# Substitutions in a minibinder for a molybdopterin synthase subunit

The target is the molybdopterin synthase sulfur carrier subunit from Acidobacteriota.

Target sequence: MIQVQAFARYRGLLGFQAEAFPLPEPPTLEALLAHPRLAPLPADALLAVNQSFAPRTAPLRDGDEVALMPPVSGG

Starting binder sequence: SRTLRRLARFQRIFEAELRRRKRELRRVQRASAPPGEIAAAQEAVERLRVNLTLVKITMRYLRAHGTLGPTHSYHFAKLAREAEAILQ

Predicted structure:
Amino acid sequence: MIQVQAFARYRGLLGFQAEAFPLPEPPTLEALLAHPRLAPLPADALLAVNQSFAPRTAPLRDGDEVALMPPVSGG
Amino acid sequence: SRTLRRLARFQRIFEAELRRRKRELRRVQRASAPPGEIAAAQEAVERLRVNLTLVKITMRYLRAHGTLGPTHSYHFAKLAREAEAILQ
């Protein structure tokens, strides 16, 4: 299971603050983000895995924590 | 390092302000304030949650690499400005 946290306006956009998602196949961040409930996430979102910025190709492991944050520019 | 000490200070400032903003959010909710006032209070809480996450990401990078790259330096500068704004 992957713990996903949605920040700021993404809480309303995605409908949750924190929620567990199944580990995808393949076990990558981009496969996770293809989940229908995460599909509305904008392409410019900041992505972190276990408190480190991560590319969409990043591998995931069971128990990983994913943060979805709006870009910090201007607000 | 000096940069790590500054990030730790930003973290404490944001944590204290987050506590204040959470109290304000609860107050306006209980008072049934206008929806726009509640939304603004909620946004203030969420902005601080983002800032705290970015501080932790930046500290982790600095500990691992000994220096900041361009992305983490950009976030550091923004966090410093926001921490200073709170102290004014």
């Amino acid at each position: 299971m992957i713990q996903v946290q949605a920040f700021a306006r993404y809480r309303g956009l995605l409908g949750f603050q924190a929620e567990a998602f199944p580990l995808p196949e393949p076990p990558t961040l981009e496969a996770l983000l293809a989940h229908p409930r995460l599909a509305p996430l904008p392409a410019d979102a900041l992505l972190a895995v276990n408190q480190s910025f991560a590319p969409r190709t990043a591998p995931l492991r069971d128990g990983d924590e994913v943060a979805l944050m709006p870009p910090v520019s201007g607000g | 390092s000096r940069t790590l000490r500054r990030l730790a200070r930003f973290q404490r400032i944001f944590e204290a302000e987050l506590r204040r903003r959470k109290r304000e959010l609860r107050r306006v909710q209980r008072a049934s304030a206008p929806p726009g006032e509640i939304a603004a209070a909620q946004e203030a809480v969420e902005r601080l949650r983002v800032n705290l996450t970015l501080v932790k990401i930046t500290m982790r990078y600095l500990r691992a690499h000994g220096t900041l790259g361009p992305t983490h330096s950009y976030h550091f500068a923004k966090l410093a400005r926001e921490a200073e704004a709170i102290l004014q």

All structures and binding effects described here are predicted by computation, and none has been measured.

1. What happens when the starting binder, the first template, takes V50L, K56Y, R60Q and Y74S together? Predicted binding is weaker. In the template, Val50 rests on the target's Phe7, Lys56 and Arg60 meet its Gln51, and Tyr74 grazes its Val72 and Ser73. The variant cannot be placed reliably on the target, and no single substitution can take the blame.

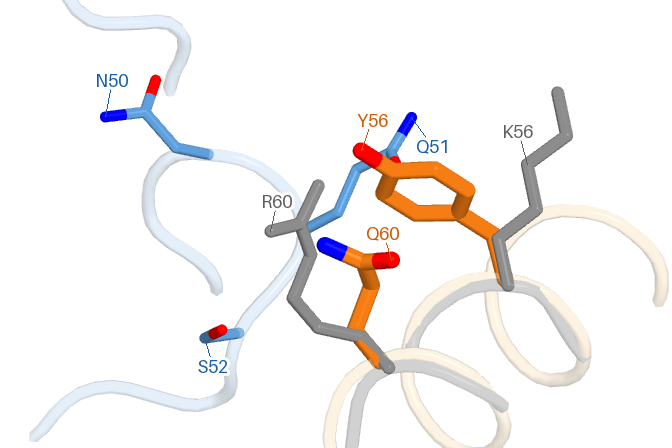
R60Q and K56Y, laid onto the template's pose, with old side chains gray, new ones orange, and target Asn50, Gln51 and Ser52 blue. The close-ups each come from a single predicted structure, whose polar contacts are dashed; the text counts only contacts that most of the models share.

2. How does H72L fare in the binder's third helix? It scores below the template. His72 lies against target Phe53, and its flat ring may suit that aromatic partner better than a branched leucine does, though the variant's binding position is too uncertain to show this.

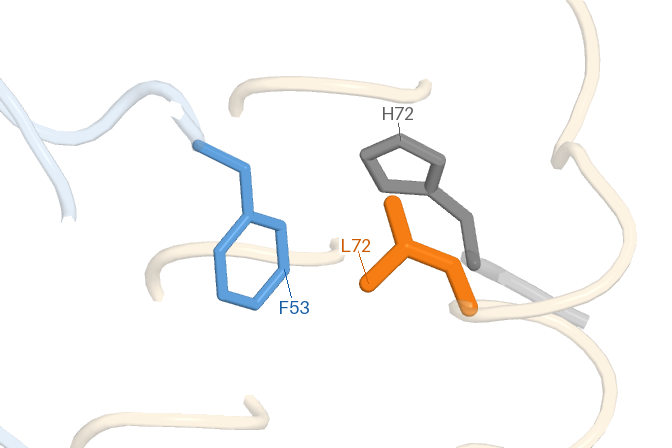
H72L beside target Phe53.

3. What about Q42L, R49Y, I57V and H75W at once? The set is expected to hurt. In the template, Gln42 brushes target Arg11, Arg49 lies on target Phe7 and Gln17, and both Ile57 and His75 reach target Phe53. With no dependable model of the new complex, the cause stays open.

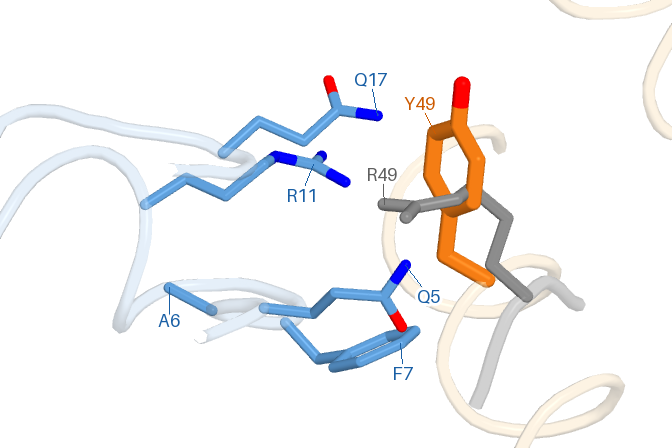
R49Y near target Phe7, Arg11 and Gln17.

4. Does K78Y, in the third helix, make a difference? Predicted binding is far stronger, and this variant becomes the template. Lysine and tyrosine both contact target Val72, so no new partner explains the gain. Plausibly, a broad ring covers the nonpolar valine better than a flexible, charged chain.

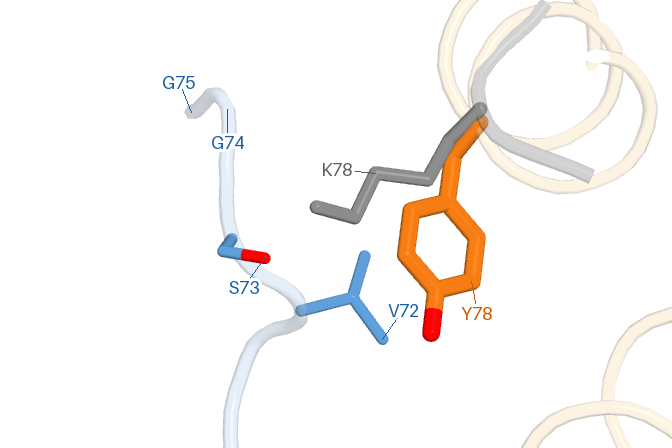
K78Y with target Val72, Ser73, Gly74 and Gly75.

5. What does R49Q do in the second helix? It scores about level with the template and is not kept. Arg49 contacts target Phe7 and Gln17 but puts a positive charge near target Arg11. Glutamine removes that charge yet only skims Phe7, while the binder's Glu46 loses its backbone hydrogen bond to target Ala8 and its packing against Arg11. Relief and loss may cancel.

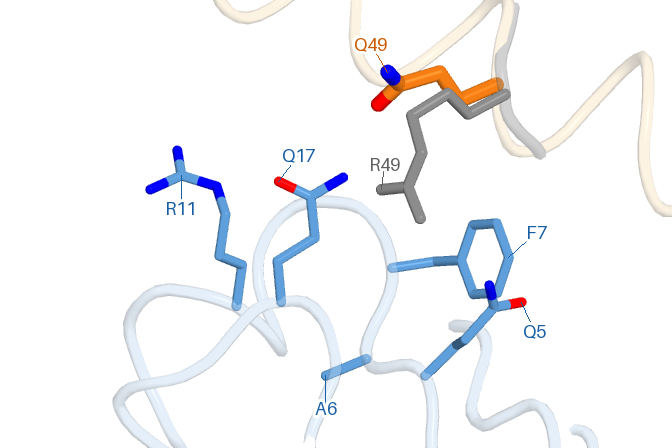
R49Q near target Phe7, Arg11 and Gln17.

6. How is I57Y received, farther along that helix? The variant is a much poorer predicted binder. Ile57 sits against target Gln51 and Phe53, and tyrosine reaches target Ala48 and Met69 as well. However, the binder's Arg49 leaves target Phe7 and Gln17, and its Leu54 leaves Met69, suggesting that the bulky ring disturbs the fit of the whole helix.

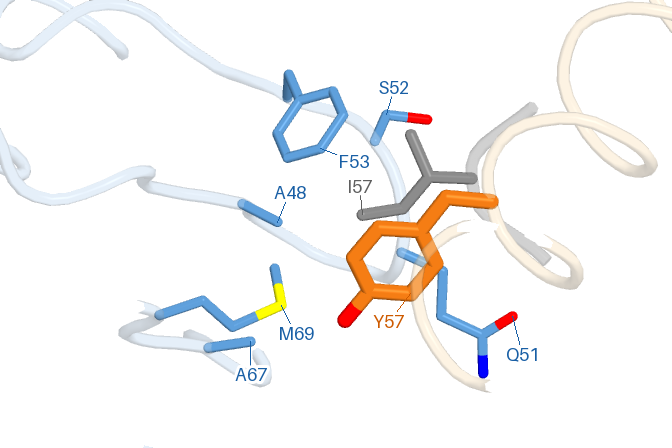
I57Y among target Ala48, Gln51, Phe53 and Met69.

7. What follows from H75Q? It is computed to be strongly unfavorable. The binder's His75 leans on target Phe53 from the third helix, and the variant has no trustworthy bound arrangement. Glutamine is polar like histidine but has no ring, so ring packing may be what matters here.

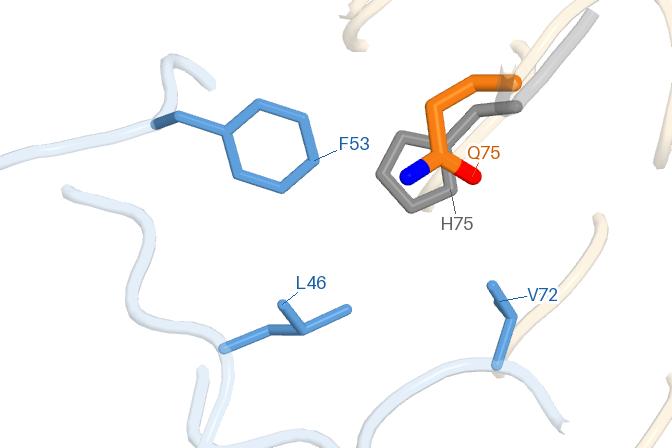
H75Q with target Leu46, Phe53 and Val72.

8. How does H72L fare now that the binder has Tyr78? It scores far below the template. Leucine still touches target Phe53, but the binder's Thr71 loses that ring and its Thr53 loses target Phe7. Histidine seems to support the seating of the binder beyond its own contact.

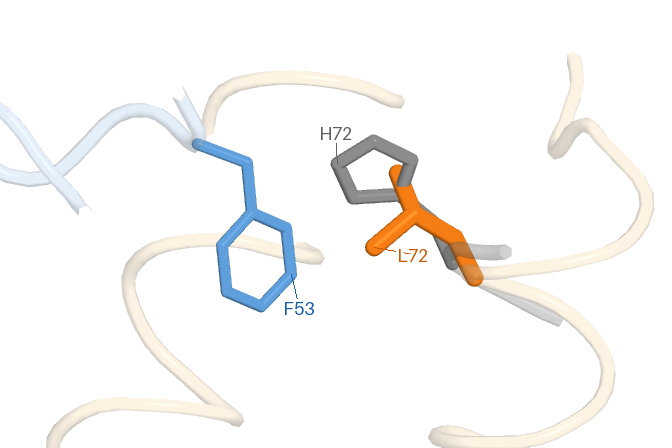
H72L next to target Phe53.

9. What is the effect of Y78Q? Predicted binding is much weaker. Glutamine meets target Val72 just as tyrosine does, so the contacts alone do not explain the drop. With lysine and glutamine both well behind tyrosine, the likely advantage is the large aromatic surface.

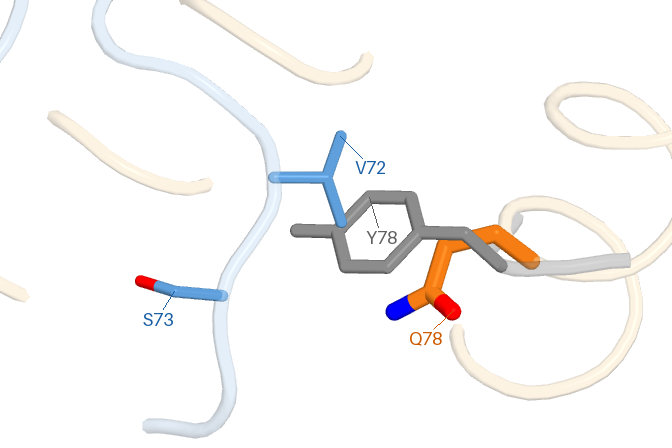
Y78Q beside target Val72 and Ser73.

10. Where do A31S, R49Q, T53A and H72A lead together? They give a poorer predicted binder. Position 31, in the first helix, has no lasting target contact. Gln49 hydrogen-bonds to target Arg11, while the binder's Glu46 suffers the same losses as in trial 5. Ala53 keeps target Phe7 but gives up Met69, and Ala72 lets go of target Phe53. Since R49Q alone is neutral, the shortened side chains are reasonable suspects, though neither is tested alone.

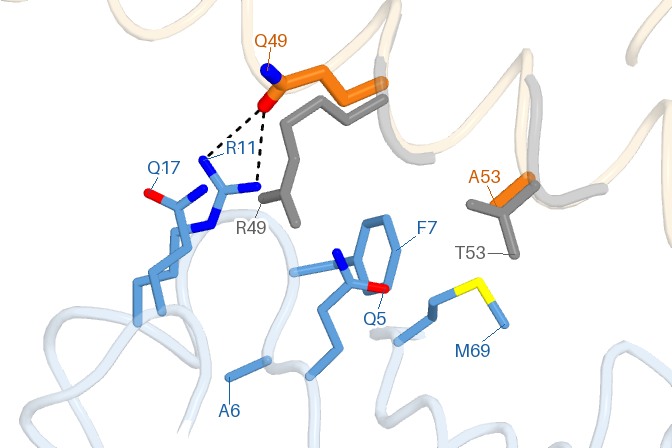
R49Q and T53A with target Phe7, Arg11, Gln17 and Met69.

11. What comes of L54F in the second helix? It is expected to hurt badly. In this template, Leu54 nestles among target Phe53, Met69 and Val72. Phenylalanine is also nonpolar but may be too large and rigid for that space, although the variant yields no reliable complex to confirm it.

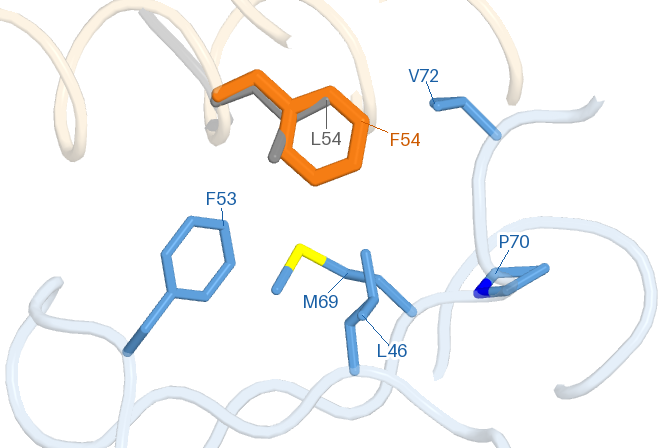
L54F among target Phe53, Met69 and Val72.

12. Does R60K, exchanging one positive side chain for another, matter? It scores above the template and is carried forward. Arg60 lies against target Gln51 and hydrogen-bonds to target Ser52. Lysine keeps the Gln51 contact and bonds instead to the backbone of target Asn50. As the charge is unchanged, the gain probably comes from how the slimmer tip fits this loop.

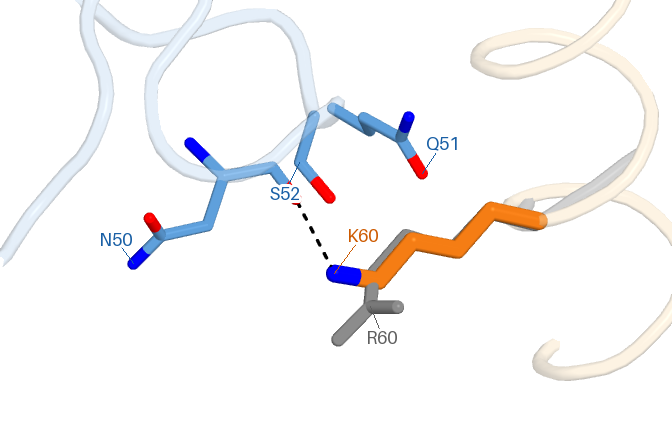
R60K beside target Asn50, Gln51 and Ser52.

13. With Lys60 in the binder, how does R49Q compare? Predicted binding is essentially unchanged, and the template stays. Glutamine holds on to target Phe7 and avoids repelling target Arg11, but drops arginine's contact with target Gln17 and its hydrogen bond to the backbone of target Ala6. The binder's Glu46 again loosens its hold, so the trade looks even.

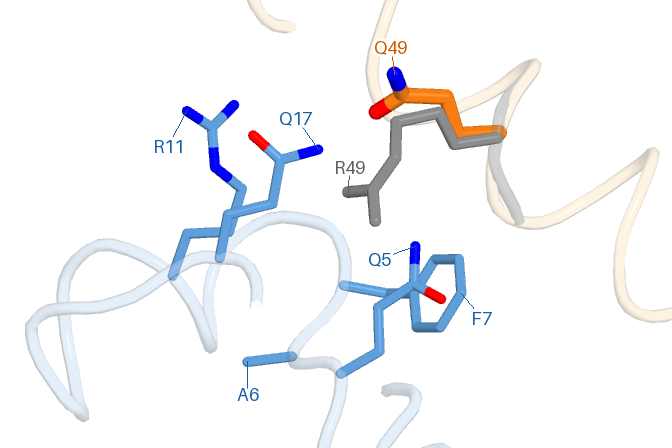
R49Q with target Ala6, Phe7, Arg11 and Gln17.

14. What does E46I bring to the second helix? It is computed to be highly unfavorable. Glu46 forms a salt bridge with target Arg11 and a hydrogen bond to the backbone of target Ala8. Isoleucine merely rests on Ala8, and the binder's Arg49 slips off target Gln17. Because the hydrogen bond also disappears in the neutral R49Q trials, the salt bridge is probably the greater loss.

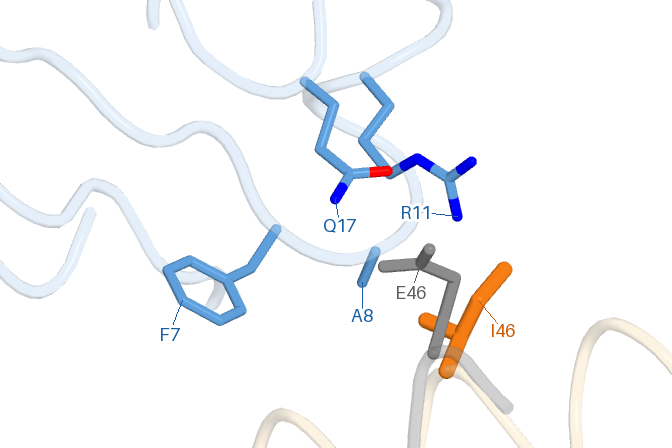
E46I near target Phe7, Ala8, Arg11 and Gln17.

15. How does the binder respond to I57P? Its predicted binding is far weaker, with no well-defined position on the target. Proline lacks the backbone hydrogen that helical bonding needs, so it may distort the second helix as well as remove isoleucine's packing against target Gln51 and Phe53.

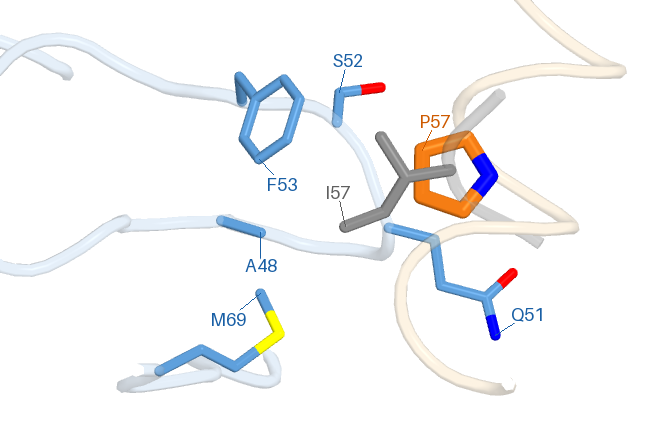
I57P, laid onto the template's pose, near target Ala48, Gln51 and Phe53.

16. And I57T? This variant scores far below the template. Threonine branches like isoleucine but is smaller and polar, and it retains target Gln51 while losing Phe53. Taken with tyrosine and proline, this suggests that the position needs a medium-sized, nonpolar side chain that suits a helix.

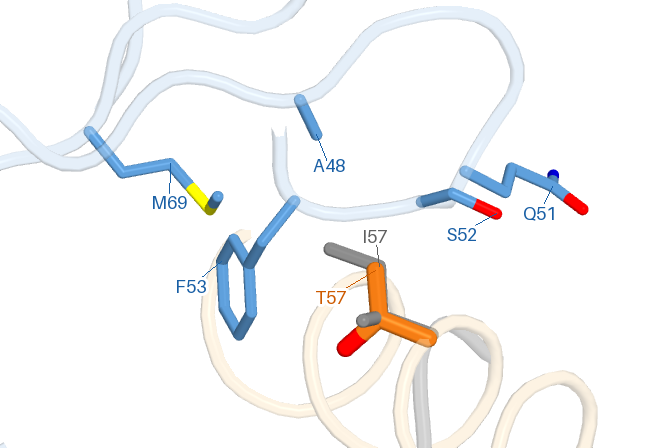
I57T near target Ala48, Gln51 and Phe53.

17. What results from combining E46D, R49Q, A64E and G69D? The set is expected to help, and all four enter the template. Asp46 keeps the salt bridge to target Arg11 and still touches target Ala8, though without the hydrogen bond. Gln49 stays on target Phe7, giving up Ala6 and Gln17 but removing the like charge near Arg11. Glu64 in the second helix and Asp69 in the following loop make no persistent target contact, while the binder's Lys60 gains a hydrogen bond to target Ser52. The credit belongs to the group.

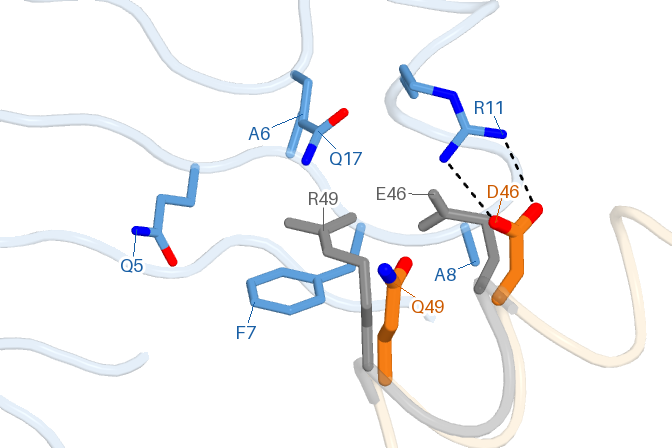
E46D and R49Q with target Phe7, Ala8, Arg11 and Gln17.

18. How does T53W turn out in the second helix? Predicted binding is weaker. Thr53 contacts target Phe7 and Met69, and tryptophan adds target Gln51, Glu65 and Ala67. Yet the binder's Gln49 loses Phe7 and its Leu54 loses Met69. As with I57Y, a big ring appears to gain contacts at its neighbors' expense.

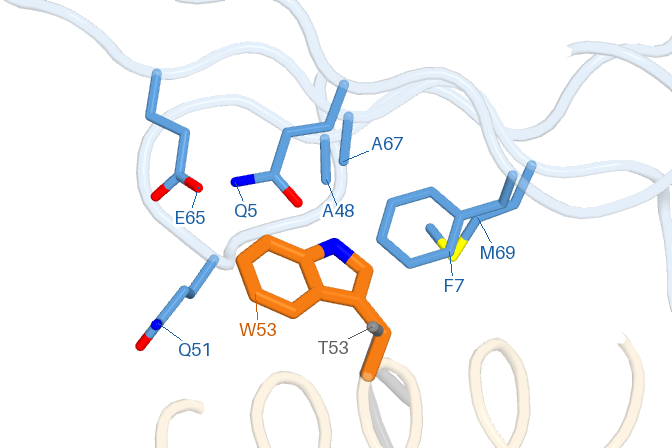
T53W among target Phe7, Gln51, Glu65, Ala67 and Met69.

19. What do Q42Y, V50F, L54V and Y78F do together? They make a much poorer predicted binder. Tyr42 loses glutamine's faint touch on target Arg11. Phe50 spreads from target Phe7 onto Met69, Pro70 and Val72, whereas Val54 leaves target Phe53 and hardly reaches Met69 and Val72. Phe78 remains on Val72. Some contacts form elsewhere, but the binder's Asp46 loses target Ala8, its Thr71 loses target Phe53, and its Tyr74 loses a hydrogen bond to the Val72 backbone. Rearranged central packing may be responsible, but no substitution is isolated.

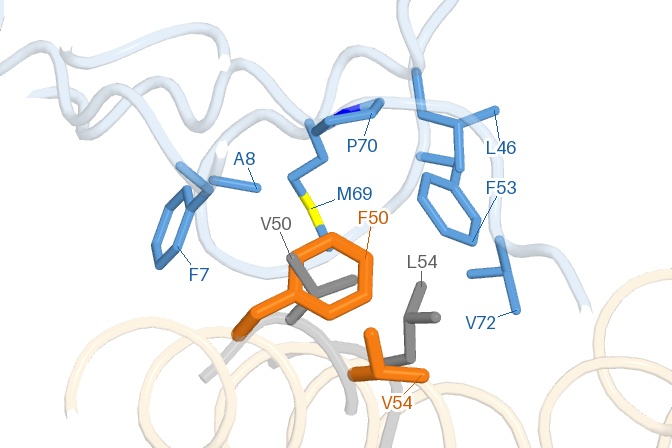
V50F and L54V with target Phe7, Phe53, Met69, Pro70 and Val72.

The best design overall is the template from trial 17, which carries E46D, R49Q, R60K, A64E, G69D and K78Y. It scores far above the starting binder, and its interface is modelled with confidence.

Final binder sequence: SRTLRRLARFQRIFEAELRRRKRELRRVQRASAPPGEIAAAQEAVDRLQVNLTLVKITMKYLREHGTLDPTHSYHFAYLAREAEAILQ

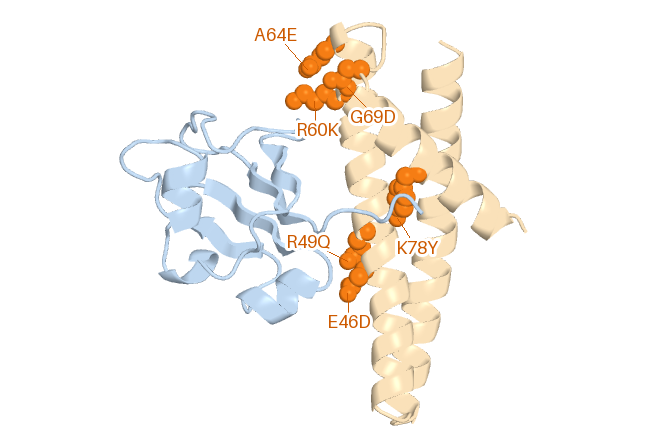
The final complex, with the target pale blue, the binder pale orange, and side chains that differ from the start as orange spheres.

The predictions favor a binder whose second helix covers the target's Phe7, Phe53 and Met69 with modestly sized side chains: Val50, Thr53, Leu54 and Ile57. On the third helix they favor rings, with His72 and His75 against target Phe53 and Tyr78 against target Val72, whose backbone also hydrogen-bonds to the binder's Tyr74.

At the edges, the preferred binder has an acidic residue at position 46 for target Arg11 and a lysine at position 60 for the target's Asn50 to Ser52 loop. Position 49 accepts arginine or glutamine about equally. The changes to avoid, all expected to weaken binding, are bulky aromatics at binder positions 53, 54 and 57, proline or threonine at 57, a nonpolar replacement for the acid at 46, and removal of the rings at 72, 75 or 78.